A minibinder for a Bradyrhizobium HEPN domain-containing protein

Target sequence: MEATFGSGDLTDYARRRMALALYAKGQSFLGASILLQRHGGDEYVVLHLTSQGTEVIVKALLLLLDYKKFAKPIRRYGHDLEGVAAEALRVFGLHPMRPALAQEVRTLNVFYKGNLLRYNGLPDIFIDPKSIGRHRLLRRTTAVIRLANREIAKLGQP

Starting binder, 86 residues: EVVLTDETIDELAEAVDDDDDDDDDDEISPKELAIYDILYEASVNAVNAADDDGSVSPESFNAMVAFFIFLLVGAKDAVEFLRRRR

This is the structural model for those sequences.
Amino acid sequence: MEATFGSGDLTDYARRRMALALYAKGQSFLGASILLQRHGGDEYVVLHLTSQGTEVIVKALLLLLDYKKFAKPIRRYGHDLEGVAAEALRVFGLHPMRPALAQEVRTLNVFYKGNLLRYNGLPDIFIDPKSIGRHRLLRRTTAVIRLANREIAKLGQP
Amino acid sequence: EVVLTDETIDELAEAVDDDDDDDDDDEISPKELAIYDILYEASVNAVNAADDDGSVSPESFNAMVAFFIFLLVGAKDAVEFLRRRR
Repeated sequence: MEATFGSGDLTDYARRRMALALYAKGQSFLGASILLQRHGGDEYVVLHLTSQGTEVIVKALLLLLDYKKFAKPIRRYGHDLEGVAAEALRVFGLHPMRPALAQEVRTLNVFYKGNLLRYNGLPDIFIDPKSIGRHRLLRRTTAVIRLANREIAKLGQP
Repeated sequence: EVVLTDETIDELAEAVDDDDDDDDDDEISPKELAIYDILYEASVNAVNAADDDGSVSPESFNAMVAFFIFLLVGAKDAVEFLRRRR
């Protein structure tokens, strides 16, 4: 079959749809973290889902902006939330993270990148989840959780 | 079907200016929650709007970016981003 209208057009369409689906998946991770926290779920798992949702959202935005430029770097970042977030801030014309914010993201990144939030039973010292939850990233994610709880309550919770 | 109107962005800017200049506070104000609700809903609408034509308008993309900026940095930065891009 000849590609009379250019395979690049179909590829670009598919790439945009994939990136949009990725963004929506990120929103779903945030929603899942909200539901889990509402039901008294493990706080480390809540933090993991929140971190994963944020990572997926930022990667989707970079792919929507310029898939060819960001497809390889996004894979290379892996679960490096600090790295991909810093890149996104630069790309969107925002100032680099202030030292305090960068330290908060770096702390979360140690646990998230190493899968420590996901695996129970690691002897990595009993780190207080609330100390992680005071970071600005996690505070904003907690705002998502609170707003979702309010929306569910509006839908007629007894 | 506009994700964020200029009027809504102006309302967000007023809410941010009236609310708080202390971004280090761990407390979530009612105004900050309202701003977040608008940005979250706009990001959902932006994703849904793109499904209609298979592309993302500049307004929809900016709403999606603003939601990310709010999550990472805060409401003031997200609103300023929107004001610069309209």

The site is mostly helical, with hydrophobic target residues such as L20, V58, L61 and F92 flanked by arginines. The binder meets it mainly through helices 2 and 3. No binder here has been made or tested; all structures and binding effects are predictions. Each step alters the parent sequence, the best design so far.

Q: Do D51L, F70Y and L72F together improve predicted binding?

A: Yes, an improvement, and all three enter the parent sequence. On binder helix 3, L72 rests against target L89, whereas F72 reaches target T54, V58, L81, A85 and M97, plausibly filling a hydrophobic pocket. On helix 2, L51 gains contact with target L20 and a backbone hydrogen bond to target R17. Binder Y70 only grazes target R140, a looser contact than before. No single change can be credited.

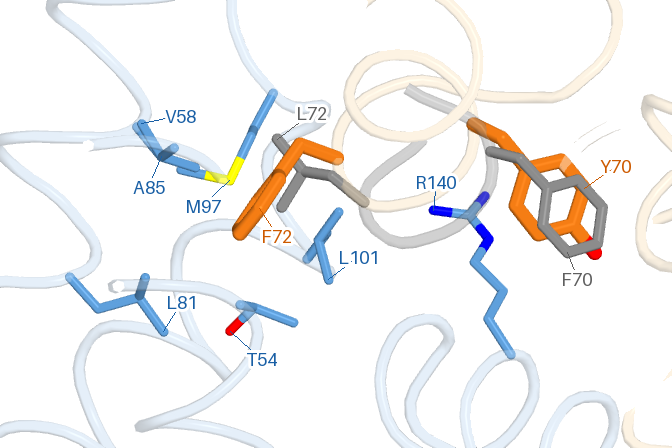
L72F and F70Y near target T54, V58, M97 and R140, with old side chains gray, new ones orange and target residues blue. The close-ups each come from a single predicted structure, whose polar contacts are dashed; some don't hold up in repeat predictions, and the text doesn't count them.

Q: Categorise I28E, L51D and V56L together: affinity-enhancing, affinity-reducing or affinity-neutral?

A: Affinity-reducing, as predicted. In the binder's loops, E28 trades packing for a salt bridge with target R139, and L56 extends to target L64. But binder D51 loses its hold on target R17 and L20, which may outweigh those gains.

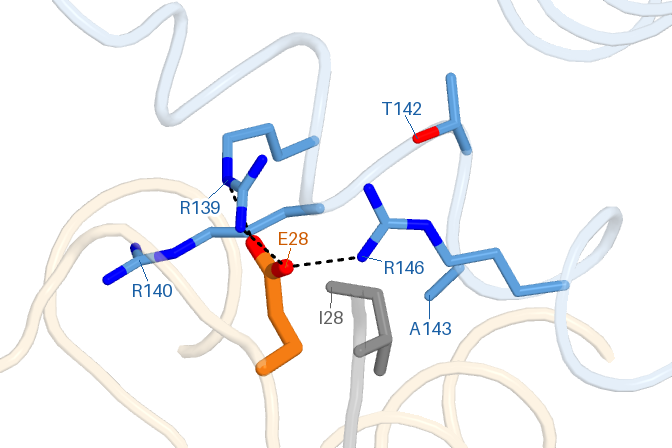
I28E near target R139, R140 and A143.

Q: Would F61L with F72M strengthen the modelled grip?

A: No, it weakens the grip greatly. Binder position 61, on helix 3, gives up target L64, L65 and F92, while binder M72 keeps only target T54 and M97. The smaller side chains probably leave both hydrophobic patches underfilled.

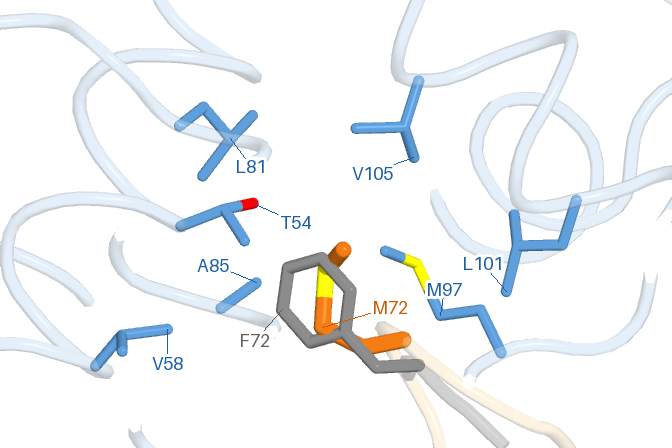
F72M among target T54, V58, A85 and M97.

Q: Quick check on E27Q, F68M, I69V and F72W: gain, loss or wash?

A: A predicted loss. Binder W72 keeps the pocket contacts and adds target V105, while binder M68 exchanges target A88 and L89 for I57 and F92. Binder Q27 and V69 contact much the same surfaces as before. The contacts offer no clear explanation.

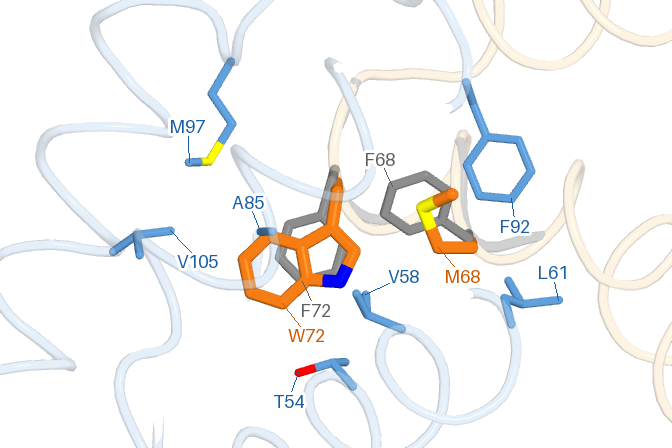
F72W and F68M near target V58, L61, F92 and V105.

Q: True or false: D26W with F72P makes a weaker binder in the prediction.

A: True, far weaker, with no reliable bound structure. In the parent sequence, binder loop residue D26 pairs with target R134, which tryptophan cannot do. Proline at binder position 72 removes the pocket-filling ring and may distort helix 3.

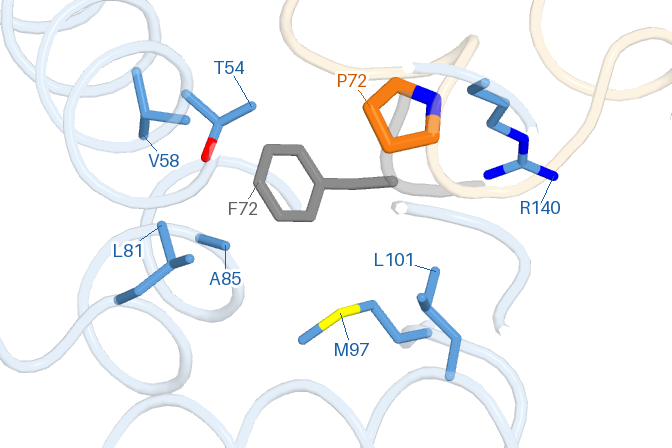
F72P laid onto the earlier pose, near target T54, V58 and M97.

Q: Do E32V, Y40R and L51G improve computed binding?

A: No, a large regression. Binder G51 has no side chain to cover target L20 and may loosen helix 2. On that helix, R40 contacts target V144 instead of Q27, bringing positive charge to an arginine-rich site. Binder position 32 makes no lasting contact either way.

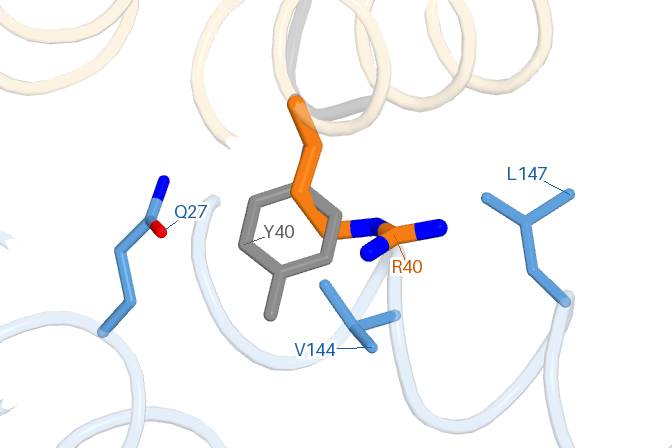
Y40R near target Q27, V144 and L147.

Q: How would you categorise the effect of L51D with D77E on affinity?

A: Affinity-reducing in the model. Binder E77, on helix 4, gains a salt bridge with target R98, and binder D53 gains one with target R16. Yet binder positions 51 and 64 both lose target L20, suggesting that these charge pairs cannot replace the hydrophobic cover.

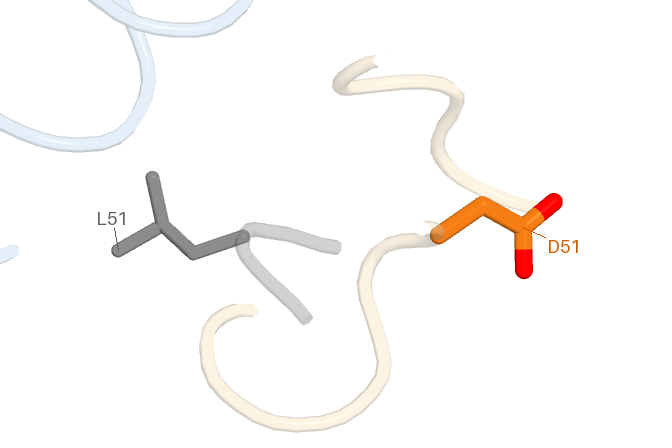
L51D with the old binder laid onto the new pose, and no target residue close enough to draw.

Q: Would D26E, L51Q and F72L strengthen the grip?

A: No, the predicted grip weakens. Binder L72 retains only target A85 from the pocket, polar Q51 merely brushes target L20 and its neighbours, and binder E26 loses the salt bridge with target R134. Reduced hydrophobic packing is a likely cause.

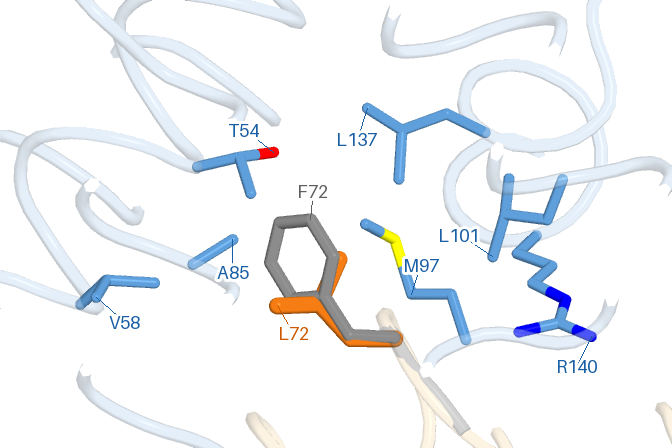
F72L near target V58, A85 and M97.

Q: Gain, loss or wash for L51N, V65L, F68L and L71I?

A: A large predicted loss. Binder N51 lets go of target L20, and binder L68 no longer reaches target A88 or L89, so two hydrophobic patches appear less well covered. Binder L65 still meets target F92, and binder I71 keeps the backbone hydrogen bond to target R140.

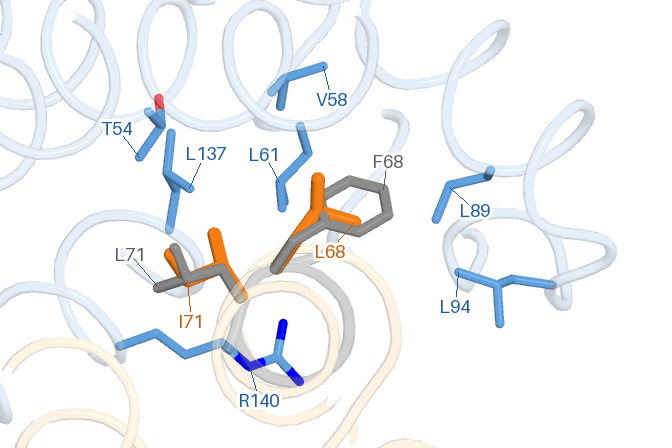
F68L and L71I near target V58, L61, L89 and R140.

Q: True or false: M64N, I69V and G74W weaken modelled binding.

A: True, severely, and no dependable pose emerges. In the parent sequence, binder M64 lies against target L20, Y23 and L64, a surface ill suited to short, polar asparagine. Binder V69 offers target L94 less bulk, and binder W74 might crowd the loop beside target R140.

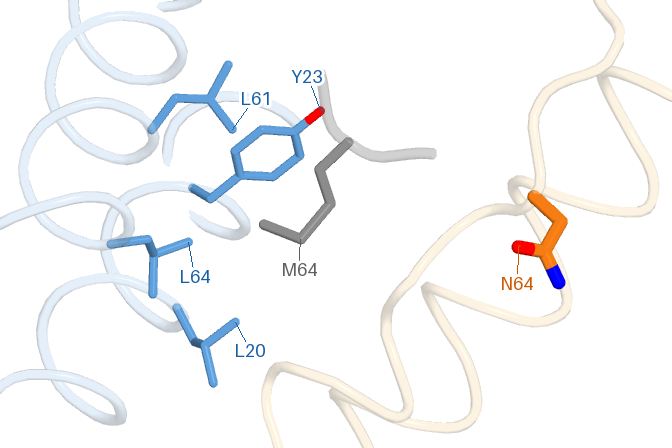
M64N laid onto the earlier pose, near target L20, Y23 and L64.

Q: Do D26E, V44Q, M64Q and F72W represent an improvement?

A: No, a large predicted regression, again without a trustworthy pose. Binder W72 was compatible with a bound structure earlier, so suspicion falls more on the polar amide replacing binder M64. The changes at binder positions 26 and 44, near target R134 and Q27 respectively, could also contribute.

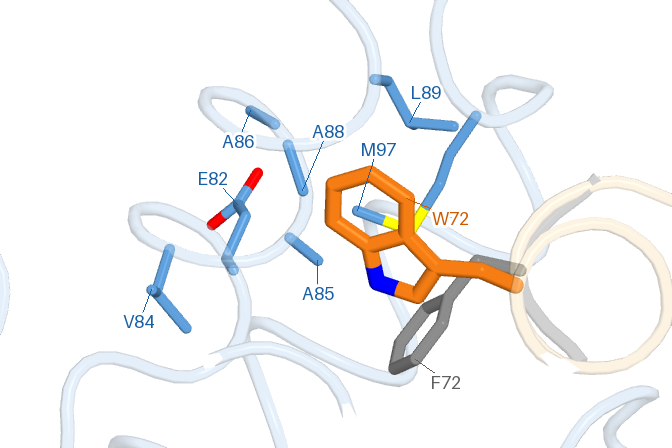
F72W laid onto the earlier pose, near target A85, L89 and M97.

Q: Are E27K, L51M and F61L affinity-enhancing, affinity-reducing or affinity-neutral?

A: Affinity-reducing, by prediction. Binder M51 preserves the contacts with target R17 and L20, but binder position 61 again loses target L64, L65 and F92, pointing to the missing ring. Binder K27 also loses a faint contact with target R139, whose charge it shares.

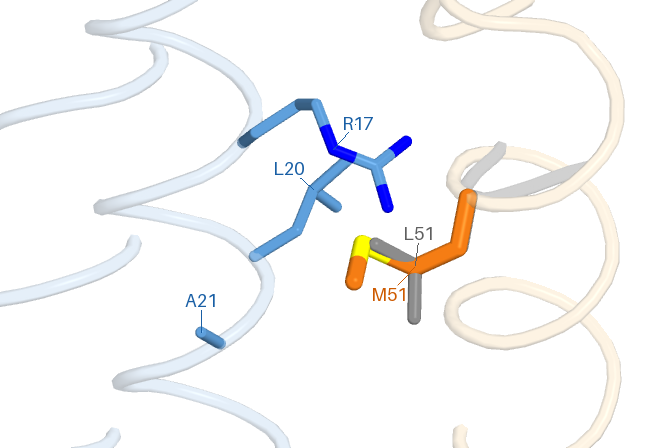
L51M near target R17, L20 and A21.

Q: Would E32D, D37E and L71T tighten the binder's hold?

A: No, the computed hold is much weaker. Binder T71 loses the backbone hydrogen bond to target R140; small, polar and branched, threonine may seat the end of helix 3 poorly. Binder E37 settles against target L147, while binder position 32 still has no stable partner.

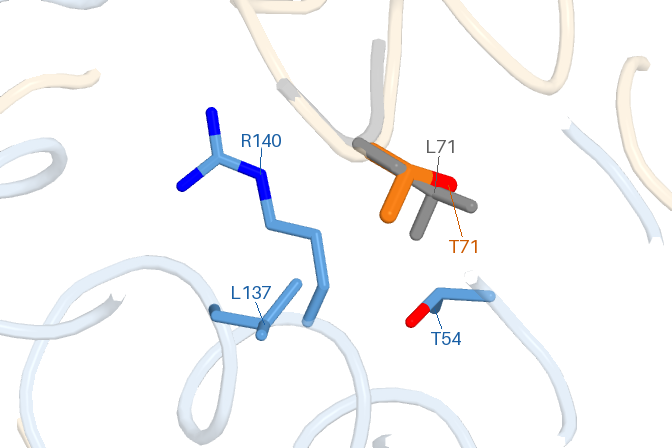
L71T near target T54, L137 and R140.

Q: Quick check on D26E, D37E, V44S and V56L: gain, loss or wash?

A: A predicted gain, and all four join the parent sequence. The longer acid at binder position 37 forms a salt bridge with target R146. Binder L56 adds target L64 to its L20 contact, although binder M64 gives up target L64. Binder E26 leaves target R134, and binder S44 only skims target Q27. D26E, D37E and V56L also occur in losing steps, so their value is hard to separate from their companions.

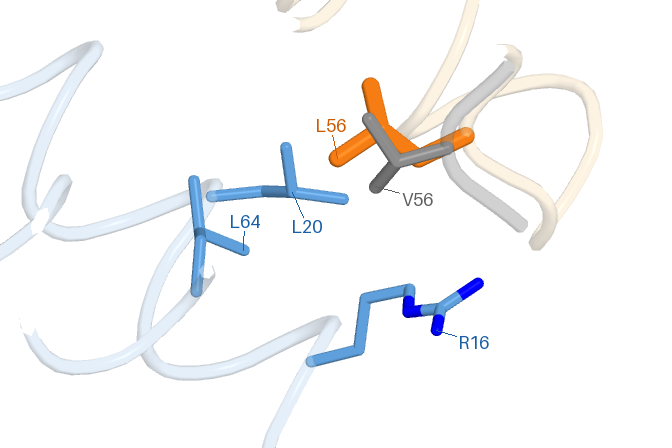
V56L near target R16, L20 and L64.

Q: True or false: D23E with L33N makes a weaker binder.

A: False; predicted binding barely shifts, and the parent sequence stays. On binder helix 2, N33 contacts target A143 and R146 as leucine does, suggesting that this edge tolerates polarity. Binder loop position 23 touches the target only lightly in either form.

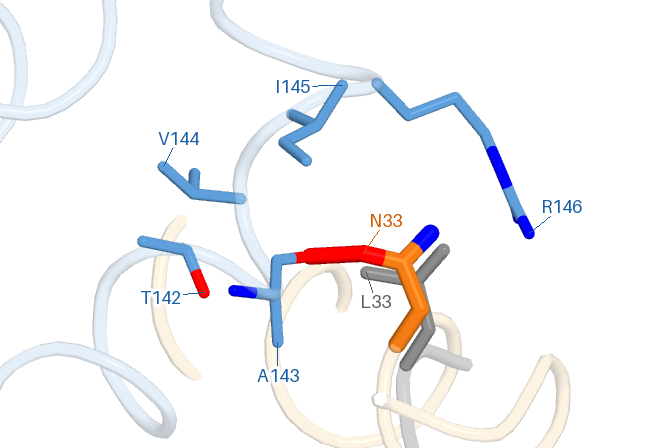
L33N near target A143 and R146.

Q: Does V65D with D77S improve binding?

A: No, a large computed regression, with no credible bound arrangement. Binder V65 sits against target F92, where burying aspartate would probably be costly. Binder D77 has only faint contacts to lose, with target H95 and R98.

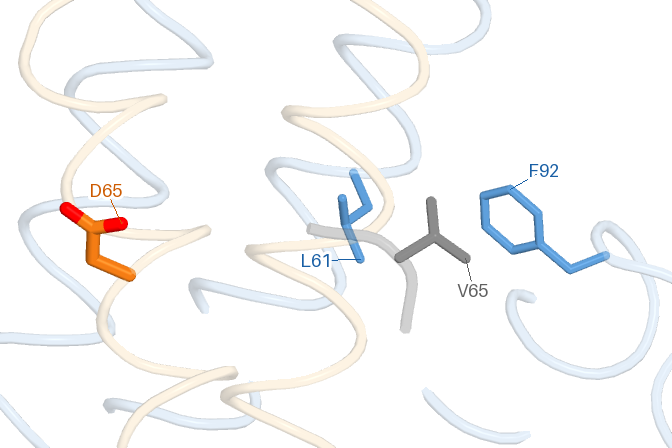
V65D laid onto the earlier pose, near target L61 and F92.

Q: Categorise Y36G with P58K by its effect on affinity.

A: Affinity-enhancing in the prediction, and both are kept. Binder position 36 gives up most of its contact with target A143 and V144, while binder I28 and E32 gain packing and a salt bridge, respectively, with target R140. Removing the ring may let helix 2 settle differently. Binder position 58 has no lasting target contact, so any effect of K58 is probably indirect.

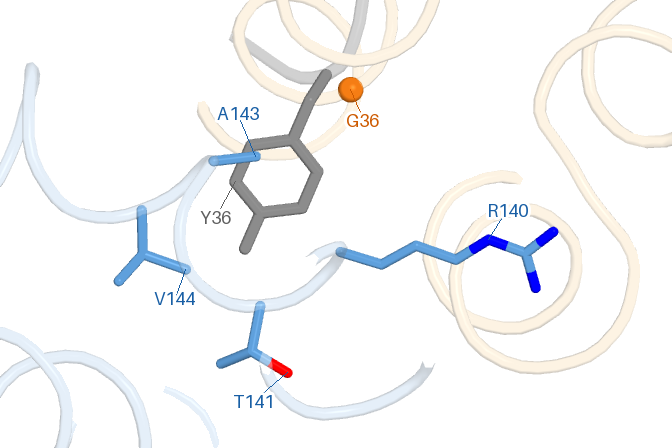
Y36G near target R140, A143 and V144.

The best design overall, predicted to bind far better than the start and with a confidently modelled interface, is: EVVLTDETIDELAEAVDDDDDDDDDEEISPKELAIGEILYEASSNAVNAALDDGSLSKESFNAMVAFFIYLFVGAKDAVEFLRRRR

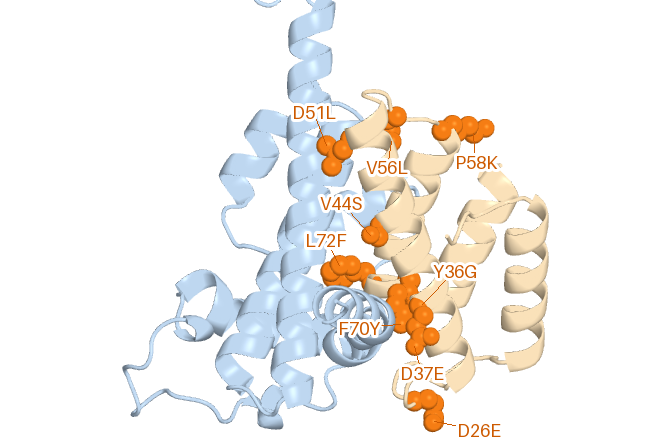
The final complex, with the target pale blue, the binder pale orange and side chains that differ from the start as orange spheres.

Although every step combines changes, the predictions favor a hydrophobic face on binder helix 3. Phenylalanine suits position 61 against target L64, L65 and F92, position 68 against target V58 and L89, and position 72 in the pocket by target T54, A85 and M97. Binder M64 and V65 complete this face, with L71 beside target R140. Leucines at binder positions 51 and 56 cover target L20.

Around that core, the predictions favor binder acids at 27, 32, 37 and 41, paired with target R139, R140, R146 and R150, while binder positions 33 and 36 need not be hydrophobic. They disfavor shrinking the core phenylalanines, proline or tryptophan at binder position 72, polar residues at binder positions 51, 64, 65 or 71, and trading hydrophobic packing for peripheral salt bridges.